User: The target is a helix-turn-helix domain-containing protein from Anaerotignum.

Target sequence: MFVFVLLYLAQQEQAHKKVFQKDLEQEFQISKATVSRMLSRMEKKNLVRRKGNGEDARFKWIIMTAYSRKMIPDLKKAEEQLECTVLDGFSKKDKDVLLSCIAKMEHNLLKSNK

Starting binder: VKAKKYIQALFAPLYFRIIMTFIKKAADDDDDDDDDDDDVYRSKDIKVFAKVFRDDLDDDDDDEREALLAVLARRFFARLRR

The two are predicted to dock like this:
């Protein structure tokens, strides 16, 4: 999760958007308690910090540290390499067939769960 | 959302094993001979990814793990559509 949280923070920063804990809850579909524990673990690893004015934690947003910000280019490159490696040798036709098969499985699960 | 969650449960473990193989291979390459620079520029990127990914995996949370699997599946499907 840490990798994808960092990449999300980088994406939102490029778009000039502040990221609050609630935004992480919604983006990753995780509970408030889980986000709080995850952020505490990330802070312990010096990956993120909370920024804001005043004492109210509700107005604090999450930022990358200088340490983690330097990692972003490497994380992006490694993640892209992983995705390319997984699908190496797949044609566009192969990918379309796989997507169709997955859609059929999804359809069958919807019928079965009714 | 519901049907996607079930499909994610089928594919996410496979993709997770592929990631773990990828990370383990990077660790082995790091321990290799230092005379060959073929892997040096790739090794750095992979080592950074592996470090952050392993730090995350050591702290178990079912909600966070389910979210990780959902993210992995979403990225896999996005790549298929490219």
């Amino acid at each position: 999760m840490f990798v994808f949280v960092l990449l999300y923070l980088a994406q939102q920063e490029q778009a000039h958007k502040k990221v609050f804990q609630k935004d992480l809850e919604q983006e990753f579909q995780i509970s408030k308690a889980t986000v709080s524990r995850m952020l505490s673990r990330m802070e312990k690893k010096n990956l993120v910090r909370r920024k804001g004015n005043g004492e109210d934690a509700r107005f604090k947003w999450i930022i990358m540290t200088a340490y983690s910000r330097k990692m972003i280019p490497d994380l992006k490159k490694a993640e892209e390499q992983l995705e390319c490696t997984v699908l190496d040798g797949f044609s566009k036709k192969d990918k379309d067939v796989l997507l169709s098969c997955i859609a059929k499985m999804e359809h069958n699960l919807l019928k079965s769960n009714k | 959302v519901k049907a996607k969650k079930y499909i994610q449960a089928l594919f996410a473990p496979l993709y997770f094993r592929i990631i773990m193989t990828f990370i383990k291979k990077a660790a082995d390459d790091d321990d290799d001979d230092d005379d060959d620079d073929d892997d040096v520029y790739r090794s750095k990127d992979i080592k950074v990814f592996a470090k952050v990914f392993r730090d995350d995996l050591d702290d178990d949370d079912d909600d966070e793990r389910e979210a990780l699997l959902a993210v992995l599946a979403r990225r896999f499907f996005a790549r298929l559509r490219r």

Model: All structures and binding outcomes here are predictions from modelling, not measurements.

User: What does Asp45Ala/Arg74His do to the binder?

Model: It gives a better predicted binder, which becomes the current lead. Asp45 lies against the target's Asp74 and Lys77, while Ala45 touches only Asp74. Removing an acid beside another acid plausibly relieves repulsion. Binder position 74 goes from grazing target Glu27 to no steady contact. Neither substitution is tested alone.

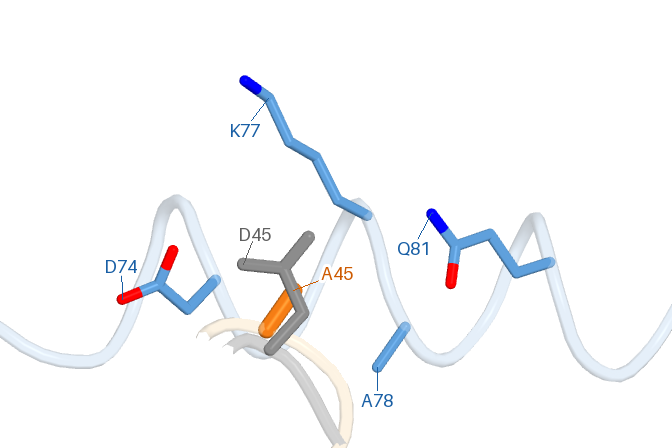
Asp45Ala near target Asp74 and Lys77, with the old side chain gray, the new one orange and target residues blue. The close-ups each come from a single predicted structure, whose polar contacts are dashed; the discussion ignores those that don't recur across predictions.

User: How does Val52Met/Asp55Leu compare?

Model: It is expected to reduce affinity, so the lead stays. Val52 sits among the target's Phe2, Val3, Met71 and Leu75, and Asp55 forms a salt bridge with target Lys45. The variant has no reliable pose, but methionine may crowd that pocket, and leucine cannot pair with lysine's charge.

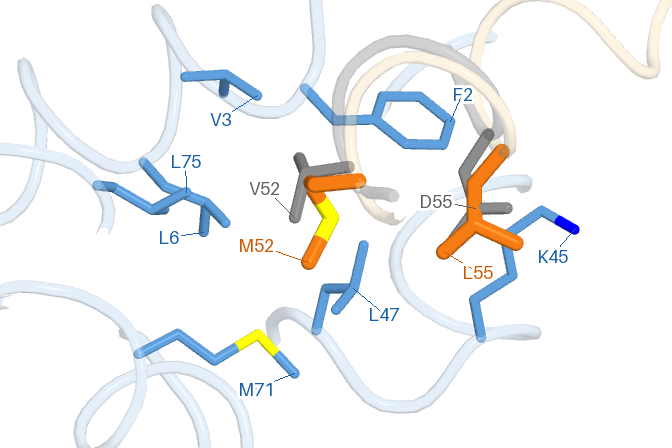
Val52Met/Asp55Leu with target Phe2, Val3, Lys45, Met71 and Leu75.

User: And Phe53Leu/Phe76Met?

Model: This step is predicted to destabilize the complex severely and is dropped. In the lead, Phe53 brushes target Val3, and Phe76 rests on target Val86 and Leu87. The variant cannot be placed with confidence, and these modest contacts do not explain so large a loss.

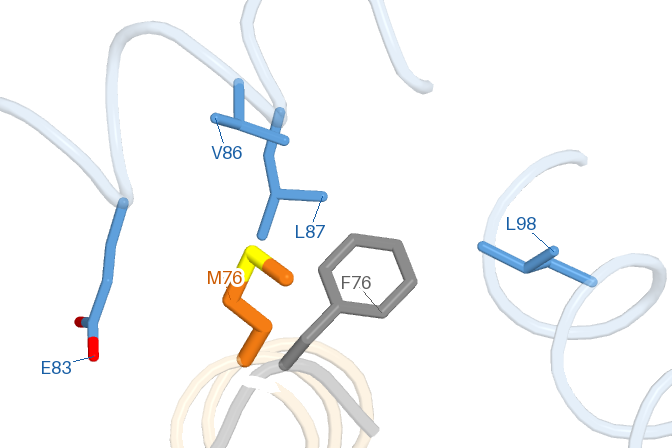
Phe76Met beside target Val86 and Leu87.

User: What about Arg42Glu/Phe49Leu?

Model: The result is a poorer predicted binder, and it is set aside. Arg42 lies against target Gln81, which Glu42 only skims. Leu49 keeps phenylalanine's contacts with target Val3, Leu75 and Ala78 and adds Leu82. It may fill the space less fully than the ring, though the charge reversal could equally be responsible.

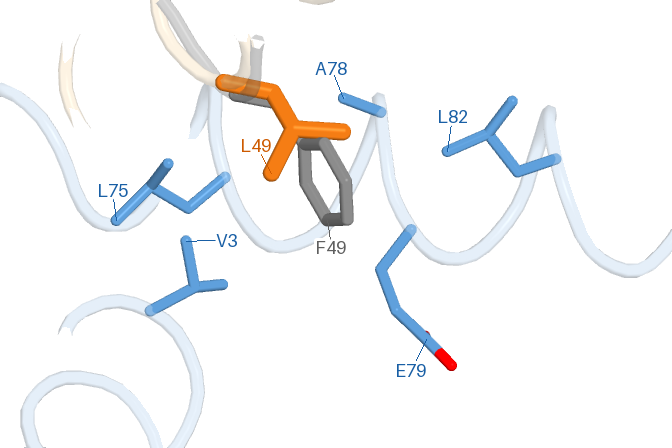
Phe49Leu among target Val3, Leu75, Ala78 and Leu82.

User: What happens with Phe49Lys/Asp55Gln?

Model: Predicted affinity falls sharply, and the lead is unchanged. No dependable pose emerges. Lysine would bring a charge into the greasy patch that Phe49 covers, and neutral glutamine would give up the salt bridge to target Lys45, so both may hurt.

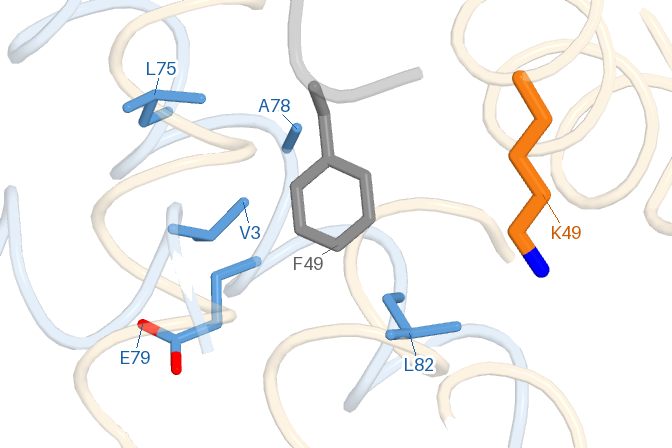
Phe49Lys, overlaid on the earlier design's pose, with target Val3, Leu75 and Ala78.

User: How does Asp56Ser/Asp63Glu fare?

Model: It is predicted to stabilize the complex and becomes the current lead. Asp63 hardly reaches target Thr34, whereas the longer Glu63 lies against target Ile30 and hydrogen-bonds to Ser31 and Thr34. Ser56 keeps a hydrogen bond to the backbone of target Met1 but loses the one to Phe2, along with the salt bridge to Arg41. Glutamate's reach may outweigh those losses, although the effects are not separated.

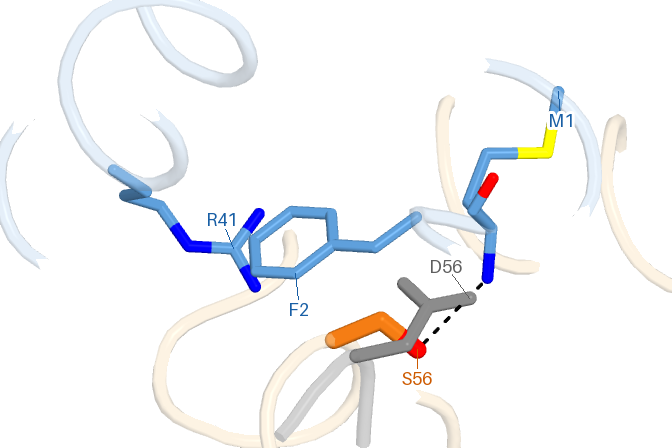
Asp56Ser beside target Met1, Phe2 and Arg41.

User: What does Phe49Tyr/Ser56Asp do?

Model: It makes a poorer predicted binder, so Phe49 and Ser56 remain. Tyr49 adds a hydrogen bond to target Glu79 and a contact with Leu82, and Asp56 restores the salt bridge to target Arg41. These gains do not account for the outcome. Perhaps shedding water from the new polar groups costs more than their bonds repay.

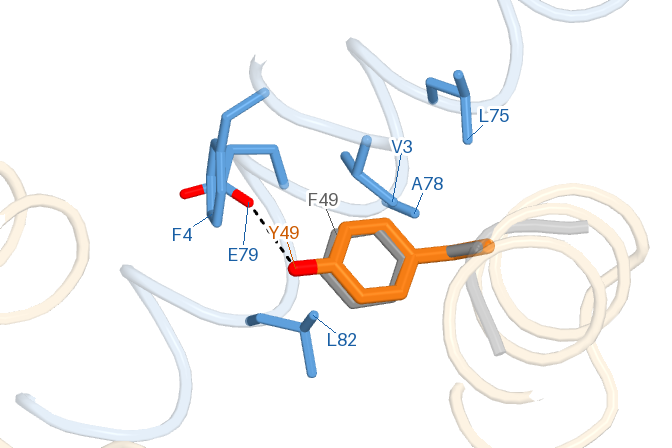
Phe49Tyr with target Val3, Leu75, Ala78, Glu79 and Leu82.

User: And Ala45Gly/Asp59Leu?

Model: Affinity is expected to drop, and the pair is not kept. Ala45 rests on target Asp74, which glycine scarcely touches, and glycine may also loosen the binder's second helix. In the following loop, Leu59 only grazes target Arg41 and Met1, offering little in place of an acid near that arginine.

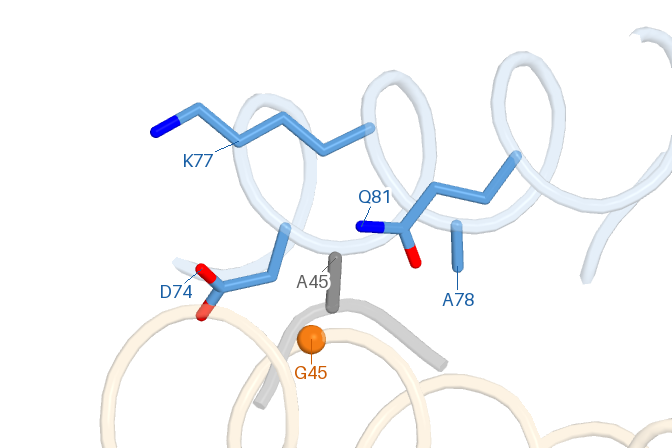
Ala45Gly near target Asp74 and Ala78.

User: What comes of Tyr41Ser/Leu80Gln?

Model: It is a much poorer predicted binder and is discarded. Ser41 gains a hydrogen bond to target Lys77, which tyrosine only brushes. However, Leu80 nestles among target Leu87, Lys95, Leu98 and Leu99, and Gln80 retains only Leu87. A polar amide probably suits this leucine-rich site badly.

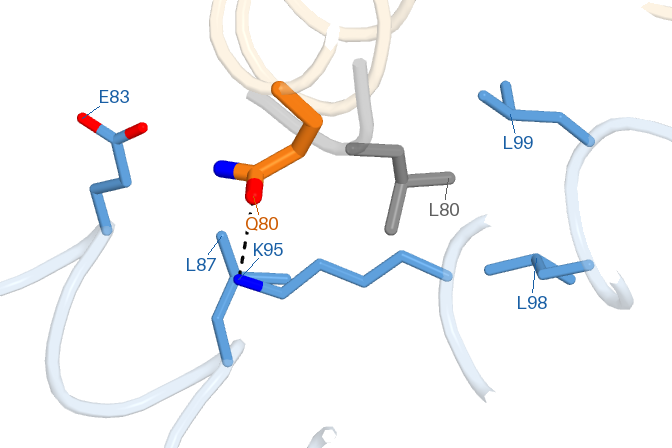
Leu80Gln with target Leu87, Lys95, Leu98 and Leu99.

User: What about Lys44Ile/Leu80Gln?

Model: This step is predicted to destabilize the complex greatly, so the lead holds. Isoleucine cannot make Lys44's salt bridge to target Asp74, and the variant has no trustworthy pose. Two large losses now share Gln80, which points to it without isolating it.

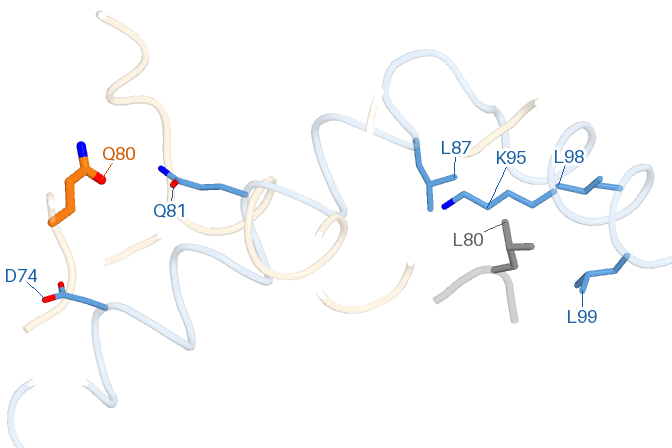
Leu80Gln, overlaid on the earlier design's pose, near target Leu87, Leu98 and Leu99.

User: How does Val48Phe/Leu68His do?

Model: It is expected to reduce affinity steeply and is not carried forward. Val48 fits against target Met71, Asp74 and Leu75, while Leu68, on the third helix, covers target Met1 and Phe4. The variant's placement is uncertain, but phenylalanine may be too bulky for the first site and histidine too polar for the second.

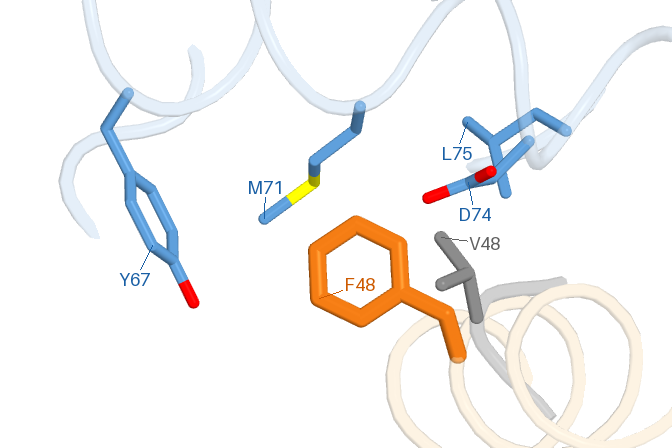
Val48Phe against target Met71, Asp74 and Leu75.

User: And Tyr15Arg/Arg82Trp?

Model: The pair is predicted to destabilize the complex, leaving the lead in place. Tyr15, on the first helix, lies on target Val86, while Arg15 merely skims Glu83. At the binder's tip, Arg82 brushes target Lys92, and tryptophan finds no steady partner. Uncovering Val86 is a plausible cost.

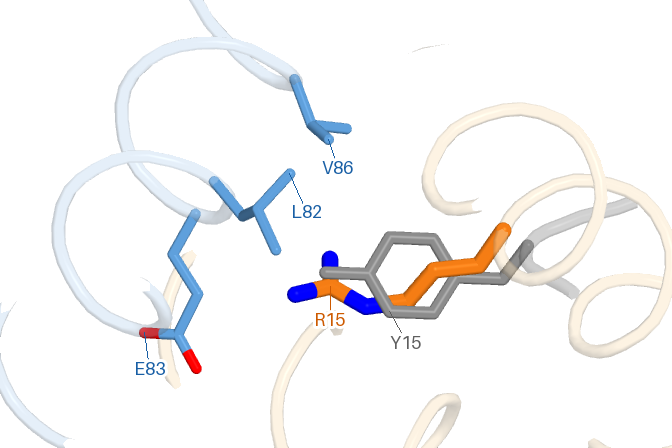
Tyr15Arg near target Glu83 and Val86.

User: What is the effect of Val52Glu/Asp58Gln?

Model: It yields a far poorer predicted binder, which is dropped. Without a reliable pose, the likeliest explanation is that glutamate forces a charge into Val52's hydrophobic pocket. Asp58 hydrogen-bonds to target Arg41 through its backbone, which glutamine could in principle still do.

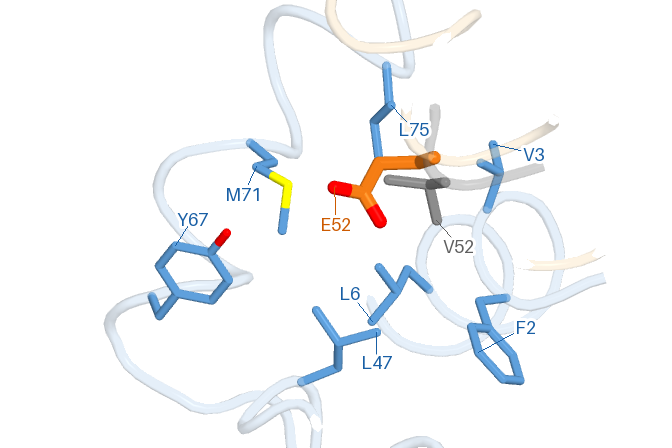
Val52Glu among target Phe2, Val3, Met71 and Leu75.

User: What about Asp58Glu/Phe76Leu?

Model: This step is expected to enhance affinity, and it becomes the current lead. Glu58 keeps the backbone hydrogen bond to target Arg41 and adds a salt bridge with Lys45, presumably through its extra length. Leu76 settles against target Leu87, which Phe76 only grazes in the previous lead. Either could supply the gain.

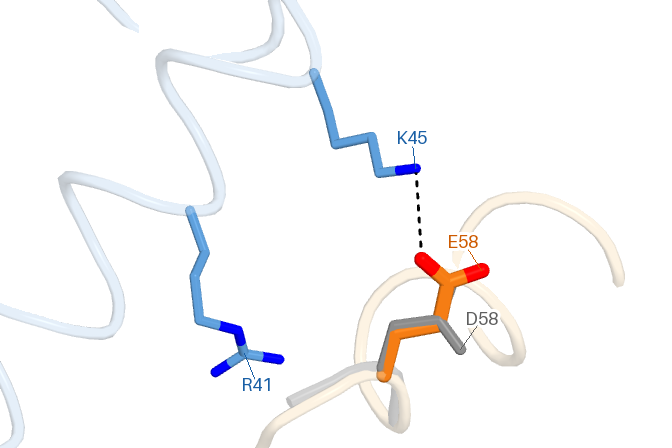
Asp58Glu with target Arg41 and Lys45.

User: And Ile7Val/Leu80Ile?

Model: Together they are predicted to stabilize the complex, making this the current lead. Val7 keeps isoleucine's contacts with target Ile102 and Glu106 and adds Met105. Ile80 holds target Leu87, Lys95 and Leu99 but lets go of Leu98. Unlike glutamine, it keeps the site hydrophobic, though the contacts do not show which substitution helps.

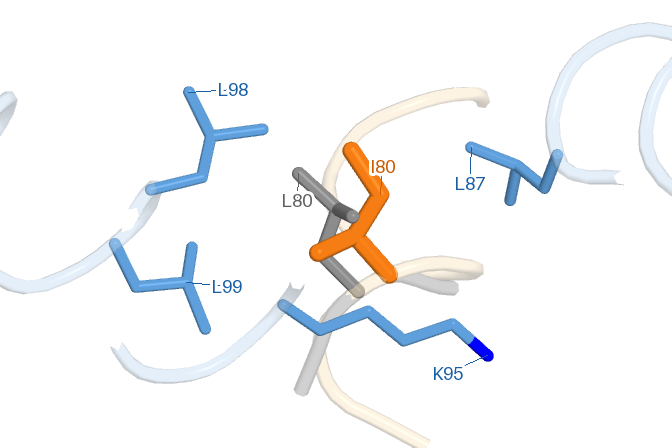
Leu80Ile with target Leu87, Lys95, Leu98 and Leu99.

User: How does Lys5Arg/Ile19Phe fare?

Model: It is a poorer predicted binder, so the lead stands. Neither residue at binder position 5 steadily touches the target. Phe19 leans on target Leu82 more than Ile19 does, while the binder's Arg79 loses its salt bridge to target Glu80. The ring might shift neighboring helices, but the cause is unclear.

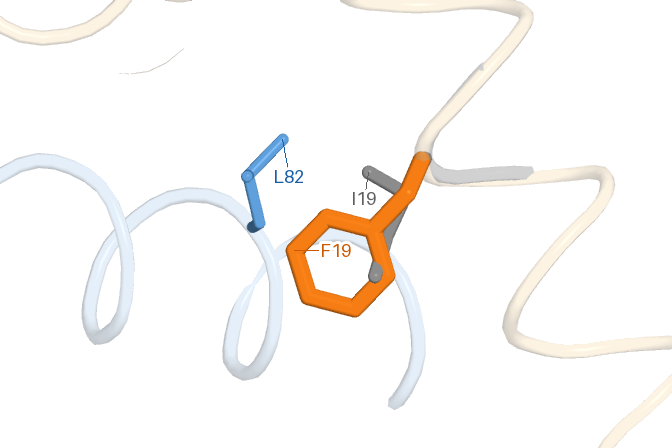
Ile19Phe beside target Leu82.

User: Which design comes out best, and what does this target want?

Model: The best carries Ile7Val/Asp45Ala/Asp56Ser/Asp58Glu/Asp63Glu/Arg74His/Phe76Leu/Leu80Ile. It is a far better predicted binder than the start, with a confidently modelled interface.

Its sequence: VKAKKYVQALFAPLYFRIIMTFIKKAADDDDDDDDDDDDVYRSKAIKVFAKVFRDSLEDDDDEEREALLAVLAHRLFARIRR

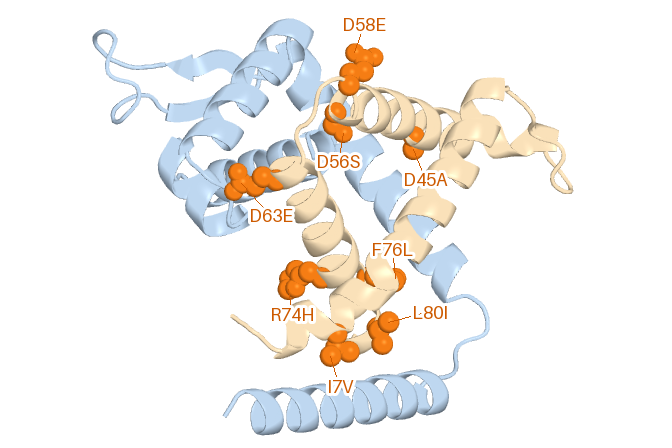
The whole final complex, with the target pale blue, the binder pale orange and side chains that differ from the start as orange spheres.

Because substitutions come in pairs, single-position preferences are inferences. The predictions favor a closely fitted hydrophobic center: small Val48 and Val52 flanking Phe49, against the target's Phe2, Val3, Met71, Leu75 and Ala78. They also favor nonpolar cover further out, with binder Leu68 on target Met1 and Phe4, Leu76 and Ile80 on target Leu87, Tyr15 on target Val86, and Val7 on target Ile102 and Met105.

Around these patches, the favored design matches charge and reach. Binder Lys44 and neutral Ala45 face target Asp74, binder Asp55 and Glu58 pair with target Lys45, and binder Glu63 hydrogen-bonds to target Ser31 and Thr34. Serine suffices at binder position 56.

The predictions argue against extra bulk at binder positions 48 and 52, polar or charged groups at 49, 52, 68 and 80, and glycine at 45. An added hydrogen bond or contact does not by itself make a better predicted binder.